# Talking to an acidic helix: a nanobody on an archaeal Toprim domain

Let's start with the surface that the binder covers. It is one face of a Toprim domain-containing protein from Archaea, built from a helix, a neighbouring strand and the start of a second helix. The helix offers acidic side chains, a lysine and a small greasy patch; the strand and second helix add more acid. Toprim domains are best known from topoisomerases and primases.

Everything here is computed: the structures are models, and whether a change helps, hurts or leaves binding alone is also a calculation, not a measurement.

The target: MDPKETLETLNEIMDEMDKASRIMPIIVEGLKDRMALRSLGINGHIIVLNDGDTILGTCEKLAREWSAVIIFTDWDQKGGELAHALMDAMRSMEISYDSEYRANISALVKKDVKDVEGLPSLMRRMRMLSGGGRAVF

The starting nanobody: EVQLVESGGGQVETGGSLRLSCQASGSVSSIAFMAWFRQRPGKEREFVATIVYRIGGPTYGSSVKGRFTISRDNAKSTVYLQMNSLKPEDTAVYYCYALAGSNESWGQGTQVTVSS

This is the structural model for those sequences.
């Protein structure tokens, strides 16, 4: 897939995820990941995992307010293990989760970037390489 | 594109029940989720319930949890909102919503009025 088609697909996934995040939160690993998603136009609910909480404690807090979440941890080994641990805990607590946004974006970008924080820079580079419309800074 | 048609609204006494329906047509295979929102008099539109097609689980706003149930039929073209134990505070225009890819679709709305 060429950079223009990849960028178009990424933008479509981001647009859908933004709208979904208005009714179910996106779970990310750190503040910089939330900032990265905000810069890409994700304006819904984003929850940053707290280092001080266990996985089960985090899920208990989520369950008080939410019945469904979007898991969006990094694509490195740690992020994958964390996603798996969250999914296991959520199944045991009957919290529904979506992992498809993470999987679909990973398939497009994982050879170039390993974390959510890196997405804005990658997408800017793809925009420049594709010769698309000028970015507005 | 997805077109949405709501039905089932009306007037009911406190403690009563109503069942709303939303029939989707058009590009229904691309729907990621369907939801109900409502706009109470003088208030902004607020989330009521959703059913997310990929994960199958319903989600509810805190003010309706335990009283309202969202469901869909086996054909996946229609969602329902069963509203039990209705209160005057539930009086609103109820809107059906669908997200299909990046496209949002809204129904025309159906009035629910709960009298004392």
């Amino acid at each position: 897939m060429d950079p223009k088609e990849t960028l178009e697909t990424l933008n479509e996934i981001m647009d859908e995820m933004d709208k979904a995040s208005r009714i179910m939160p996106i779970i990310v690993e750190g503040l910089k990941d939330r900032m990265a998603l905000r810069s890409l136009g994700i304006n819904g609910h984003i929850i940053v995992l707290n280092d001080g909480d266990t996985i089960l404690g985090t899920c208990e807090k989520l369950a008080r307010e939410w019945s469904a979440v979007i898991i969006f941890t990094d694509w490195d080994q740690k992020g994958g293990e964390l996603a798996h641990a969250l999914m296991d805990a959520m199944r045991s607590m009957e919290i529904s989760y979506d992992s498809e946004y993470r999987a679909n974006i990973s398939a497009l970008v994982k050879k170039d970037v390993k974390d959510v924080e890196g997405l804005p820079s990658l997408m800017r580079r793809m925009r420049m390489l594709s010769g698309g419309g000028r970015a507005v800074f | 594109e997805v077109q949405l048609v709501e039905s089932g609204g009306g007037q009911v006494e406190t403690g009563g029940s109503l069942r709303l329906s939303c029939q989707a047509s058009g590009s229904v295979s691309s729907i990621a989720f369907m939801a109900w929102f409502r706009q109470r008099p003088g208030k902004e539109r607020e989330f009521v319930a959703t059913i997310v097609y990929r994960i199958g689980g319903p989600t509810y706003g805190s003010s309706v949890k335990g009283r309202f149930t969202i469901s869909r039929d086996n054909a996946k073209s229609t969602v329902y909102l069963q509203m039990n134990s209705l209160k005057p505070e539930d009086t609103a225009v109820y809107y059906c919503y669908a997200l299909a890819g990046s496209n949002e679709s809204w129904g025309q709305g159906t009035q629910v009025t709960v009298s004392s």

Numbering runs straight along each chain, not by an antibody scheme. In the starting model, binder F33, F47 and T50 sit against target I23. Binder R54 forms salt bridges with target E16 and D98, while I55 lies along target S96, Y97 and D98. From CDR3, L99 covers target E16 and K19, S102 meets D15 and K19, and E104 rests on K19.

## 1. P58S/S102H

The first mutant pairs two changes. In CDR2, P58 only grazes target S67. In CDR3, S102 sits against target D15 and makes a backbone hydrogen bond to K19.

This mutant is inferior by the score, so the starting design remains the current lead. The model finds no reliable placement for it, so there are no new contacts to read. Histidine is much bulkier than serine and may fit poorly beside D15, but the two changes are not separated.

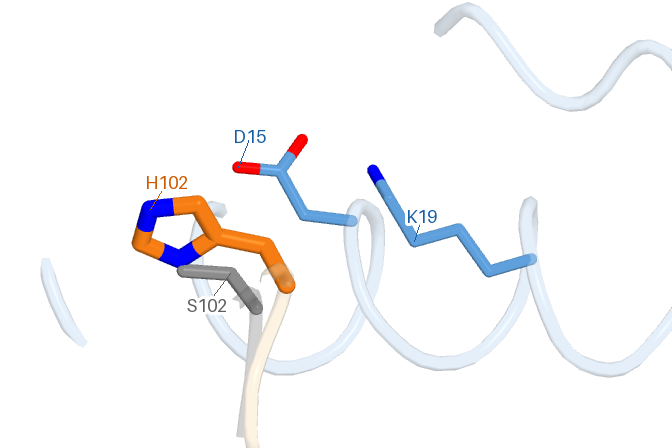
Close-up of S102H near target D15 and K19, with the old side chain in gray, the new one in orange and the target's residues in blue. Dashes in these pictures mark polar contacts in a single prediction; the text follows the consensus of the predictions, so the two can differ.

## 2. A32H

Now a single change in CDR1. A32 is a small side chain that just reaches target E16, leaving much of its surroundings unused.

Predicted binding is reduced, and the current lead stays. Histidine brings a ring and some polarity, yet the model cannot place the mutant with confidence. The contacts do not tell us why.

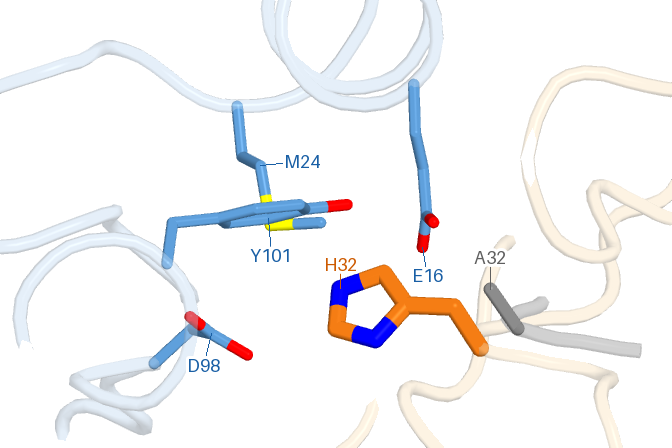
Close-up of A32H with target E16, M24, D98 and Y101.

## 3. S102D

Back to CDR3 and S102, still serine in the current lead, resting on target D15 with its backbone bonded to K19. This change swaps it for aspartate, and nothing else moves.

Computed binding goes down, and serine is kept. Again the predicted docking is too uncertain to give contacts. A likely reason is charge: a new acid beside target D15 should be repelled, and any attraction to K19 evidently does not make up for it.

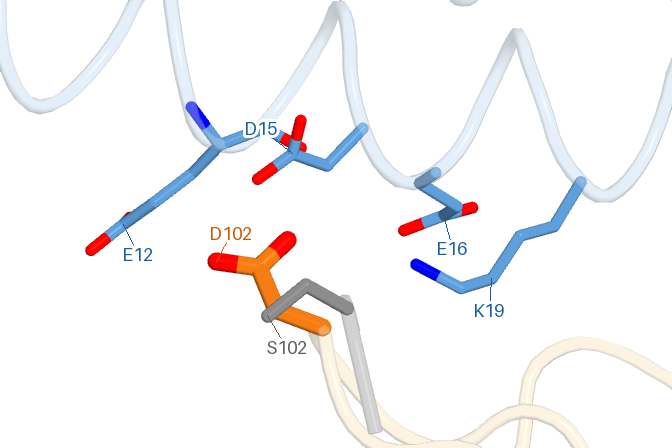
Close-up of S102D, laid onto the earlier design's pose, with target E12, D15, E16 and K19.

## 4. A32Y/A100K

This mutant returns to A32, which grazes target E16, and adds a change at A100 in CDR3, which has no steady contact with the target.

By the score, it is superior. Both changes are carried forward, and this is the new current lead. Y32 now lies against target E16, A20, D98 and Y101 and hydrogen-bonds to D98. K100 only brushes E16. Elsewhere, binder G101 gains a backbone hydrogen bond to E16, while V52 loses M24 and the backbone of S102 lets go of K19.

The tyrosine makes most of the new contact, plausibly because it combines a broad ring with a polar hydroxyl. Still, the pair was tried together, so K100 may contribute too.

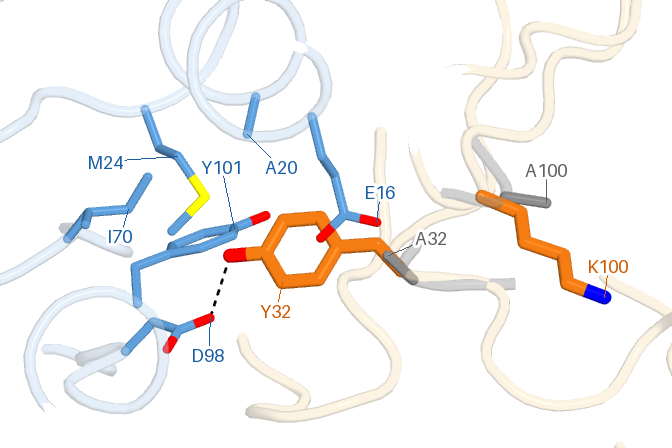
Close-up of A32Y and A100K with target E16, A20, M24, I70, D98 and Y101.

## 5. Y32Q

What if the side chain at 32 stays polar but loses its ring? Y32 currently spans target E16, A20, D98 and Y101, with its hydrogen bond to D98. Glutamine replaces it, alone.

Predicted binding is greatly reduced, and Y32 stays. No trustworthy interface comes out of the model. Glutamine can still hydrogen-bond, so the missing aromatic surface is the likelier loss.

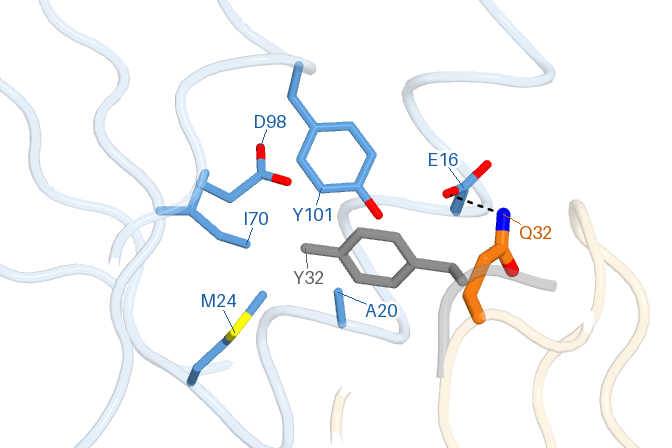
Close-up of Y32Q with target E16, A20, M24, I70, D98 and Y101.

## 6. Y32F/G101K

Here is the reverse question: keep the ring, drop the hydroxyl. Y32F comes with G101K, at the glycine whose backbone bonds to target E16.

The mutant is far inferior by the score, and the current lead holds. Its pose is too uncertain to list contacts. Phenylalanine cannot make tyrosine's hydrogen bond to D98, which may matter, but lysine in place of glycine could equally be at fault. This pair cannot tell us which.

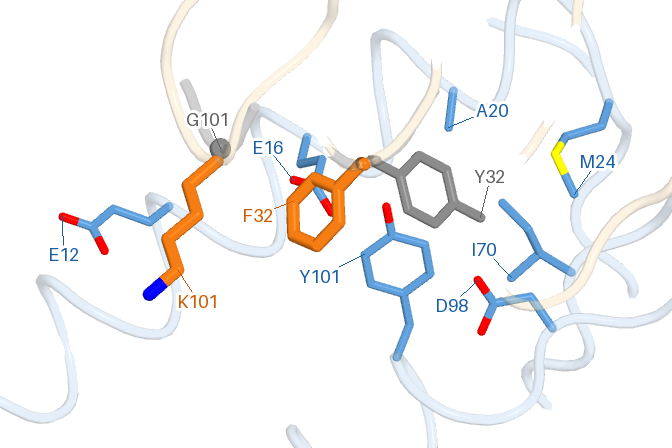
Close-up of Y32F and G101K, laid onto the earlier design's pose, with target E12, E16, A20, M24, I70, D98 and Y101.

## 7. R54T/L99H

Two contact residues change at once. R54 in CDR2 holds a salt bridge with target D98 and lies against E100. L99 in CDR3 covers target E16 and K19.

Computed binding goes down sharply; neither change is kept. With no dependable pose, we reason from chemistry. Threonine has no charge to offer D98, and histidine is more polar than leucine. Either could hurt, and their shares remain unknown.

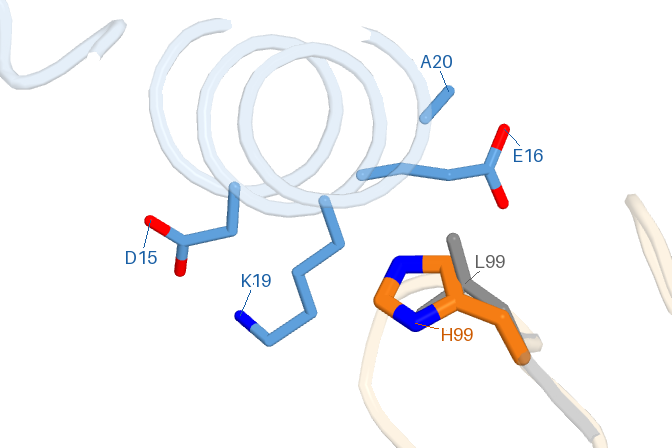
Close-up of L99H, laid onto the earlier design's pose, with target D15, E16, K19 and A20.

## 8. L99I/G101M

This is a gentler swap at 99, from one greasy side chain to another of the same size, joined by methionine at G101. Recall that L99 rests on target E16 and K19, and that the G101 backbone bonds to E16.

The result is far inferior by the score, and the current lead is unchanged. The model does not commit to a binding mode. Perhaps the tight turn of CDR3 has little room for a side chain at 101, or perhaps leucine's shape matters at 99; the data do not separate them.

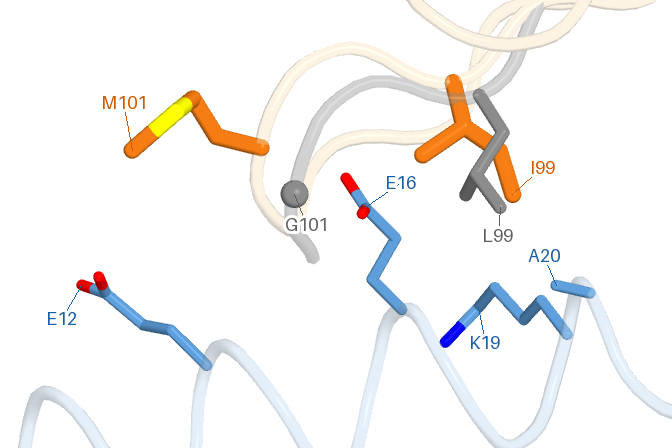
Close-up of L99I and G101M, laid onto the earlier design's pose, with target E12, E16, K19 and A20.

## 9. R54E

Now R54 by itself, with its salt bridge to target D98 and its contact with E100. The change reverses its charge.

Predicted binding is strongly reduced, so arginine stays. The docking is again unresolved. The plain inference is repulsion: glutamate would face two acids, D98 and E100, where arginine had been attracted.

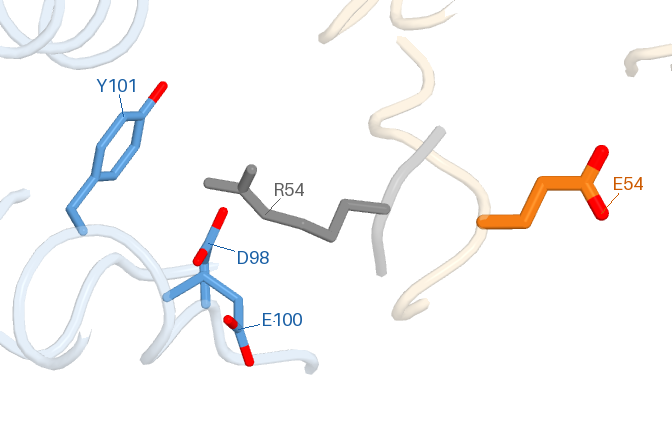
Close-up of R54E, laid onto the earlier design's pose, with target D98, E100 and Y101.

## 10. F33L

Consider the greasy patch. F33 in CDR1 presses on target A20 and I23, and leucine now takes its place.

This mutant is far superior by the score and becomes the current lead, carrying L33 alongside Y32 and K100. L33 keeps I23 but gives up A20. Meanwhile binder V52 regains target M24, and L99 reaches A20. One reading is that the smaller side chain stays greasy enough for I23 while making room for its neighbours.

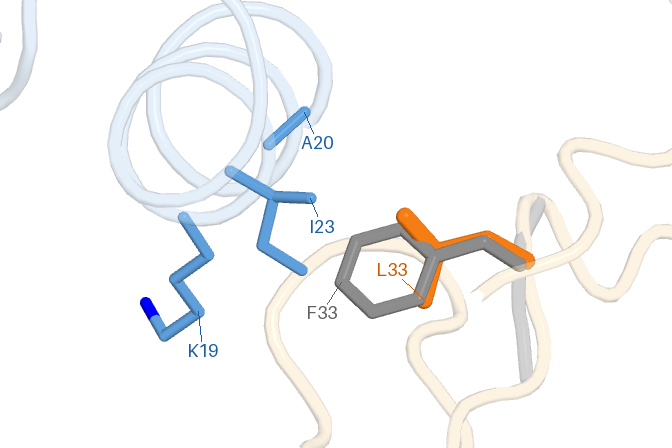
Close-up of F33L with target K19, A20 and I23.

## 11. M34I

Next door, M34 has no steady contact with the target. Isoleucine replaces it.

Predicted binding is essentially unchanged, and the current lead keeps M34. I34 does not touch the target either, which fits: one greasy side chain replaces another away from the interface.

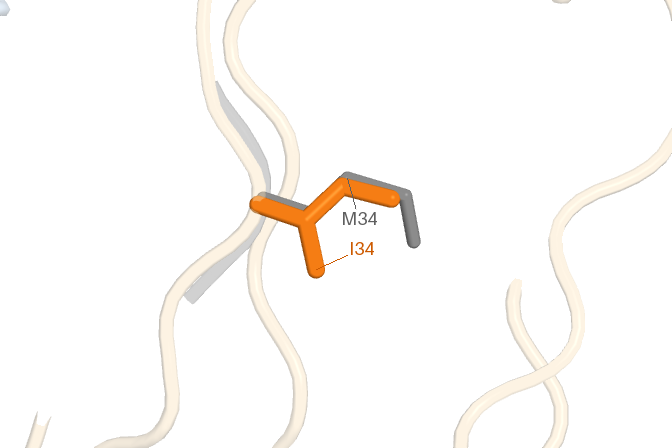
Close-up of M34I, where no target residue is close enough to be drawn.

## 12. S102N/E104T

In the current lead, S102 both rests on target D15 and hydrogen-bonds to it, while E104 lies against target K19. Both change here.

Computed binding goes down, and both originals remain. N102 still sits against D15 but without the hydrogen bond, and T104 still touches K19 but without a negative charge to attract it. Either loss could explain the result; the pair does not say which.

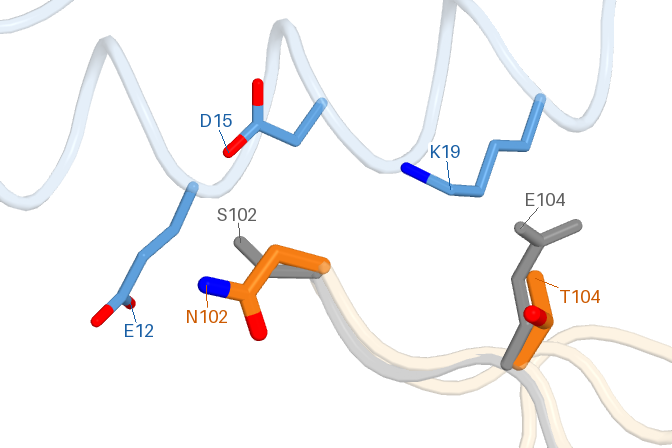
Close-up of S102N and E104T with target E12, D15 and K19.

## 13. G57A/P58L

Two CDR2 residues at the rim change together. G57 grazes target S96, and P58 grazes S67.

The mutant is superior by the score, and both changes join the current lead. Yet the contacts hardly move: A57 lightly touches A68 as well as S96, and L58 still only skims S67. A little extra nonpolar surface may help, but these contacts do not really explain the gain, nor which change earns it.

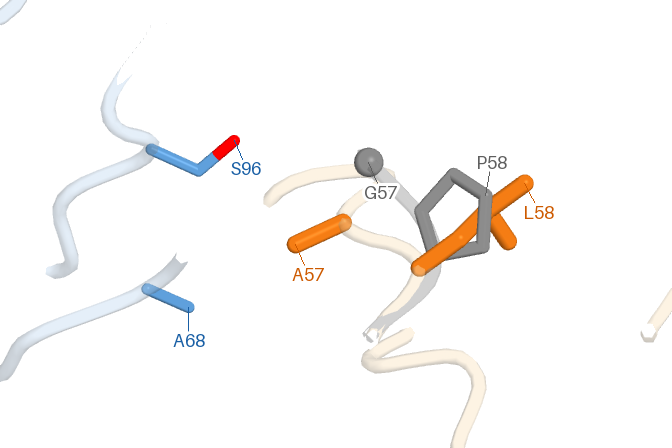
Close-up of G57A and P58L with target A68 and S96.

## 14. L33A/A57G

This mutant trims L33, which rests on target I23, to alanine, and returns A57, which skims A68 and S96, to glycine.

Predicted binding falls steeply, and the current lead survives. A33 merely grazes I23, and G57 touches S67, A68 and S96 lightly. There are gains: R54 forms a salt bridge with E100, the I55 backbone bonds to S96, and T59 meets W66. But Y32 and L99 both lose E16, and R54 loses Y101. Alanine is probably too small to fill the greasy patch, though the glycine may share the blame.

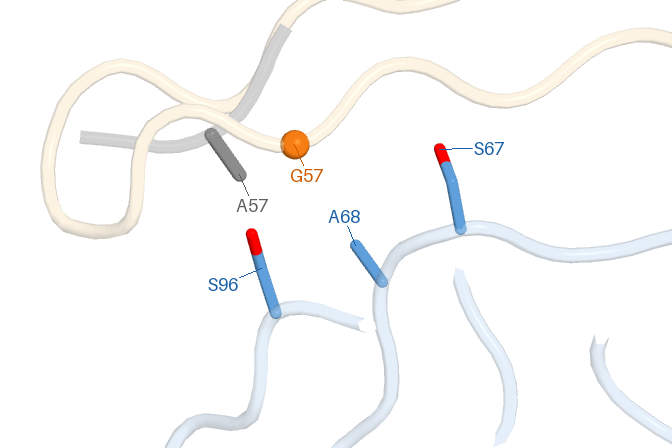
Close-up of A57G with target S67, A68 and S96.

## 15. Y32D/L58P

Finally, Y32, with its wide contact over target E16, A20, D98 and Y101 and its bond to D98, becomes aspartate. L58, which skims S67, goes back to proline.

By the score, the mutant is far inferior, and neither change is kept. No firm pose emerges. Aspartate loses the ring and brings a negative charge towards E16 and D98, a likely problem, although L58P was changed alongside it.

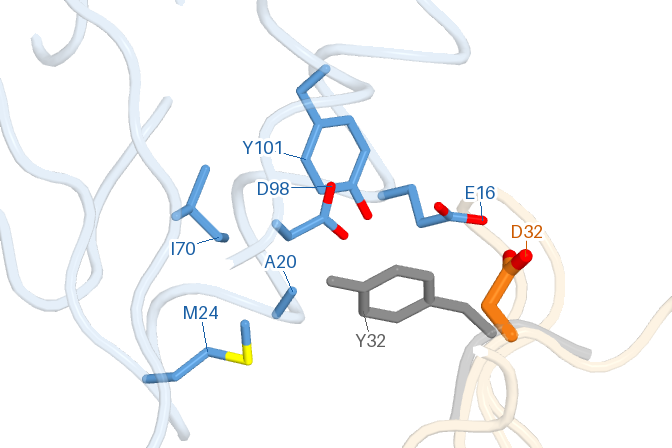
Close-up of Y32D, laid onto the earlier design's pose, with target E16, A20, M24, I70, D98 and Y101.

## The design we end with

The overall best is the G57A/P58L mutant, which also carries A32Y, A100K and F33L. It is far superior to the start by the score, and its modelled interface is confident.

The final nanobody: EVQLVESGGGQVETGGSLRLSCQASGSVSSIYLMAWFRQRPGKEREFVATIVYRIGALTYGSSVKGRFTISRDNAKSTVYLQMNSLKPEDTAVYYCYALKGSNESWGQGTQVTVSS

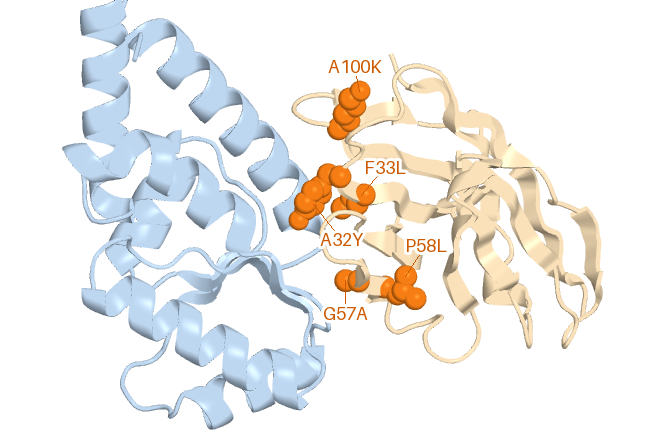
The whole final complex, target in pale blue and binder in pale orange, with the side chains that differ from the start as orange spheres.

## What this target wants from a binder

The predictions favor an aromatic side chain with a hydroxyl at binder position 32, where tyrosine spans target E16, A20, D98 and Y101. Histidine, glutamine and aspartate all do worse there; phenylalanine does too, but only in a pair.

At 33, they favor a mid-sized greasy residue against I23: leucine beats phenylalanine outright, and alanine looks too small, with the caveat of its partner change. At 54, keep the positive charge facing D98 and E100; reversing it alone is heavily penalised.

At 102, small serine beside D15 outranks every replacement tried, with aspartate the one tested alone. Leucine at 99, glycine at 101 and glutamate at 104, facing K19, are also worth keeping, though the evidence comes only from paired changes. The rim at 57 and 58 tolerates small nonpolar additions, for reasons the contacts leave open.

Above all, avoid placing new negative charge against this acidic surface, and avoid giving up the greasy contact with I23.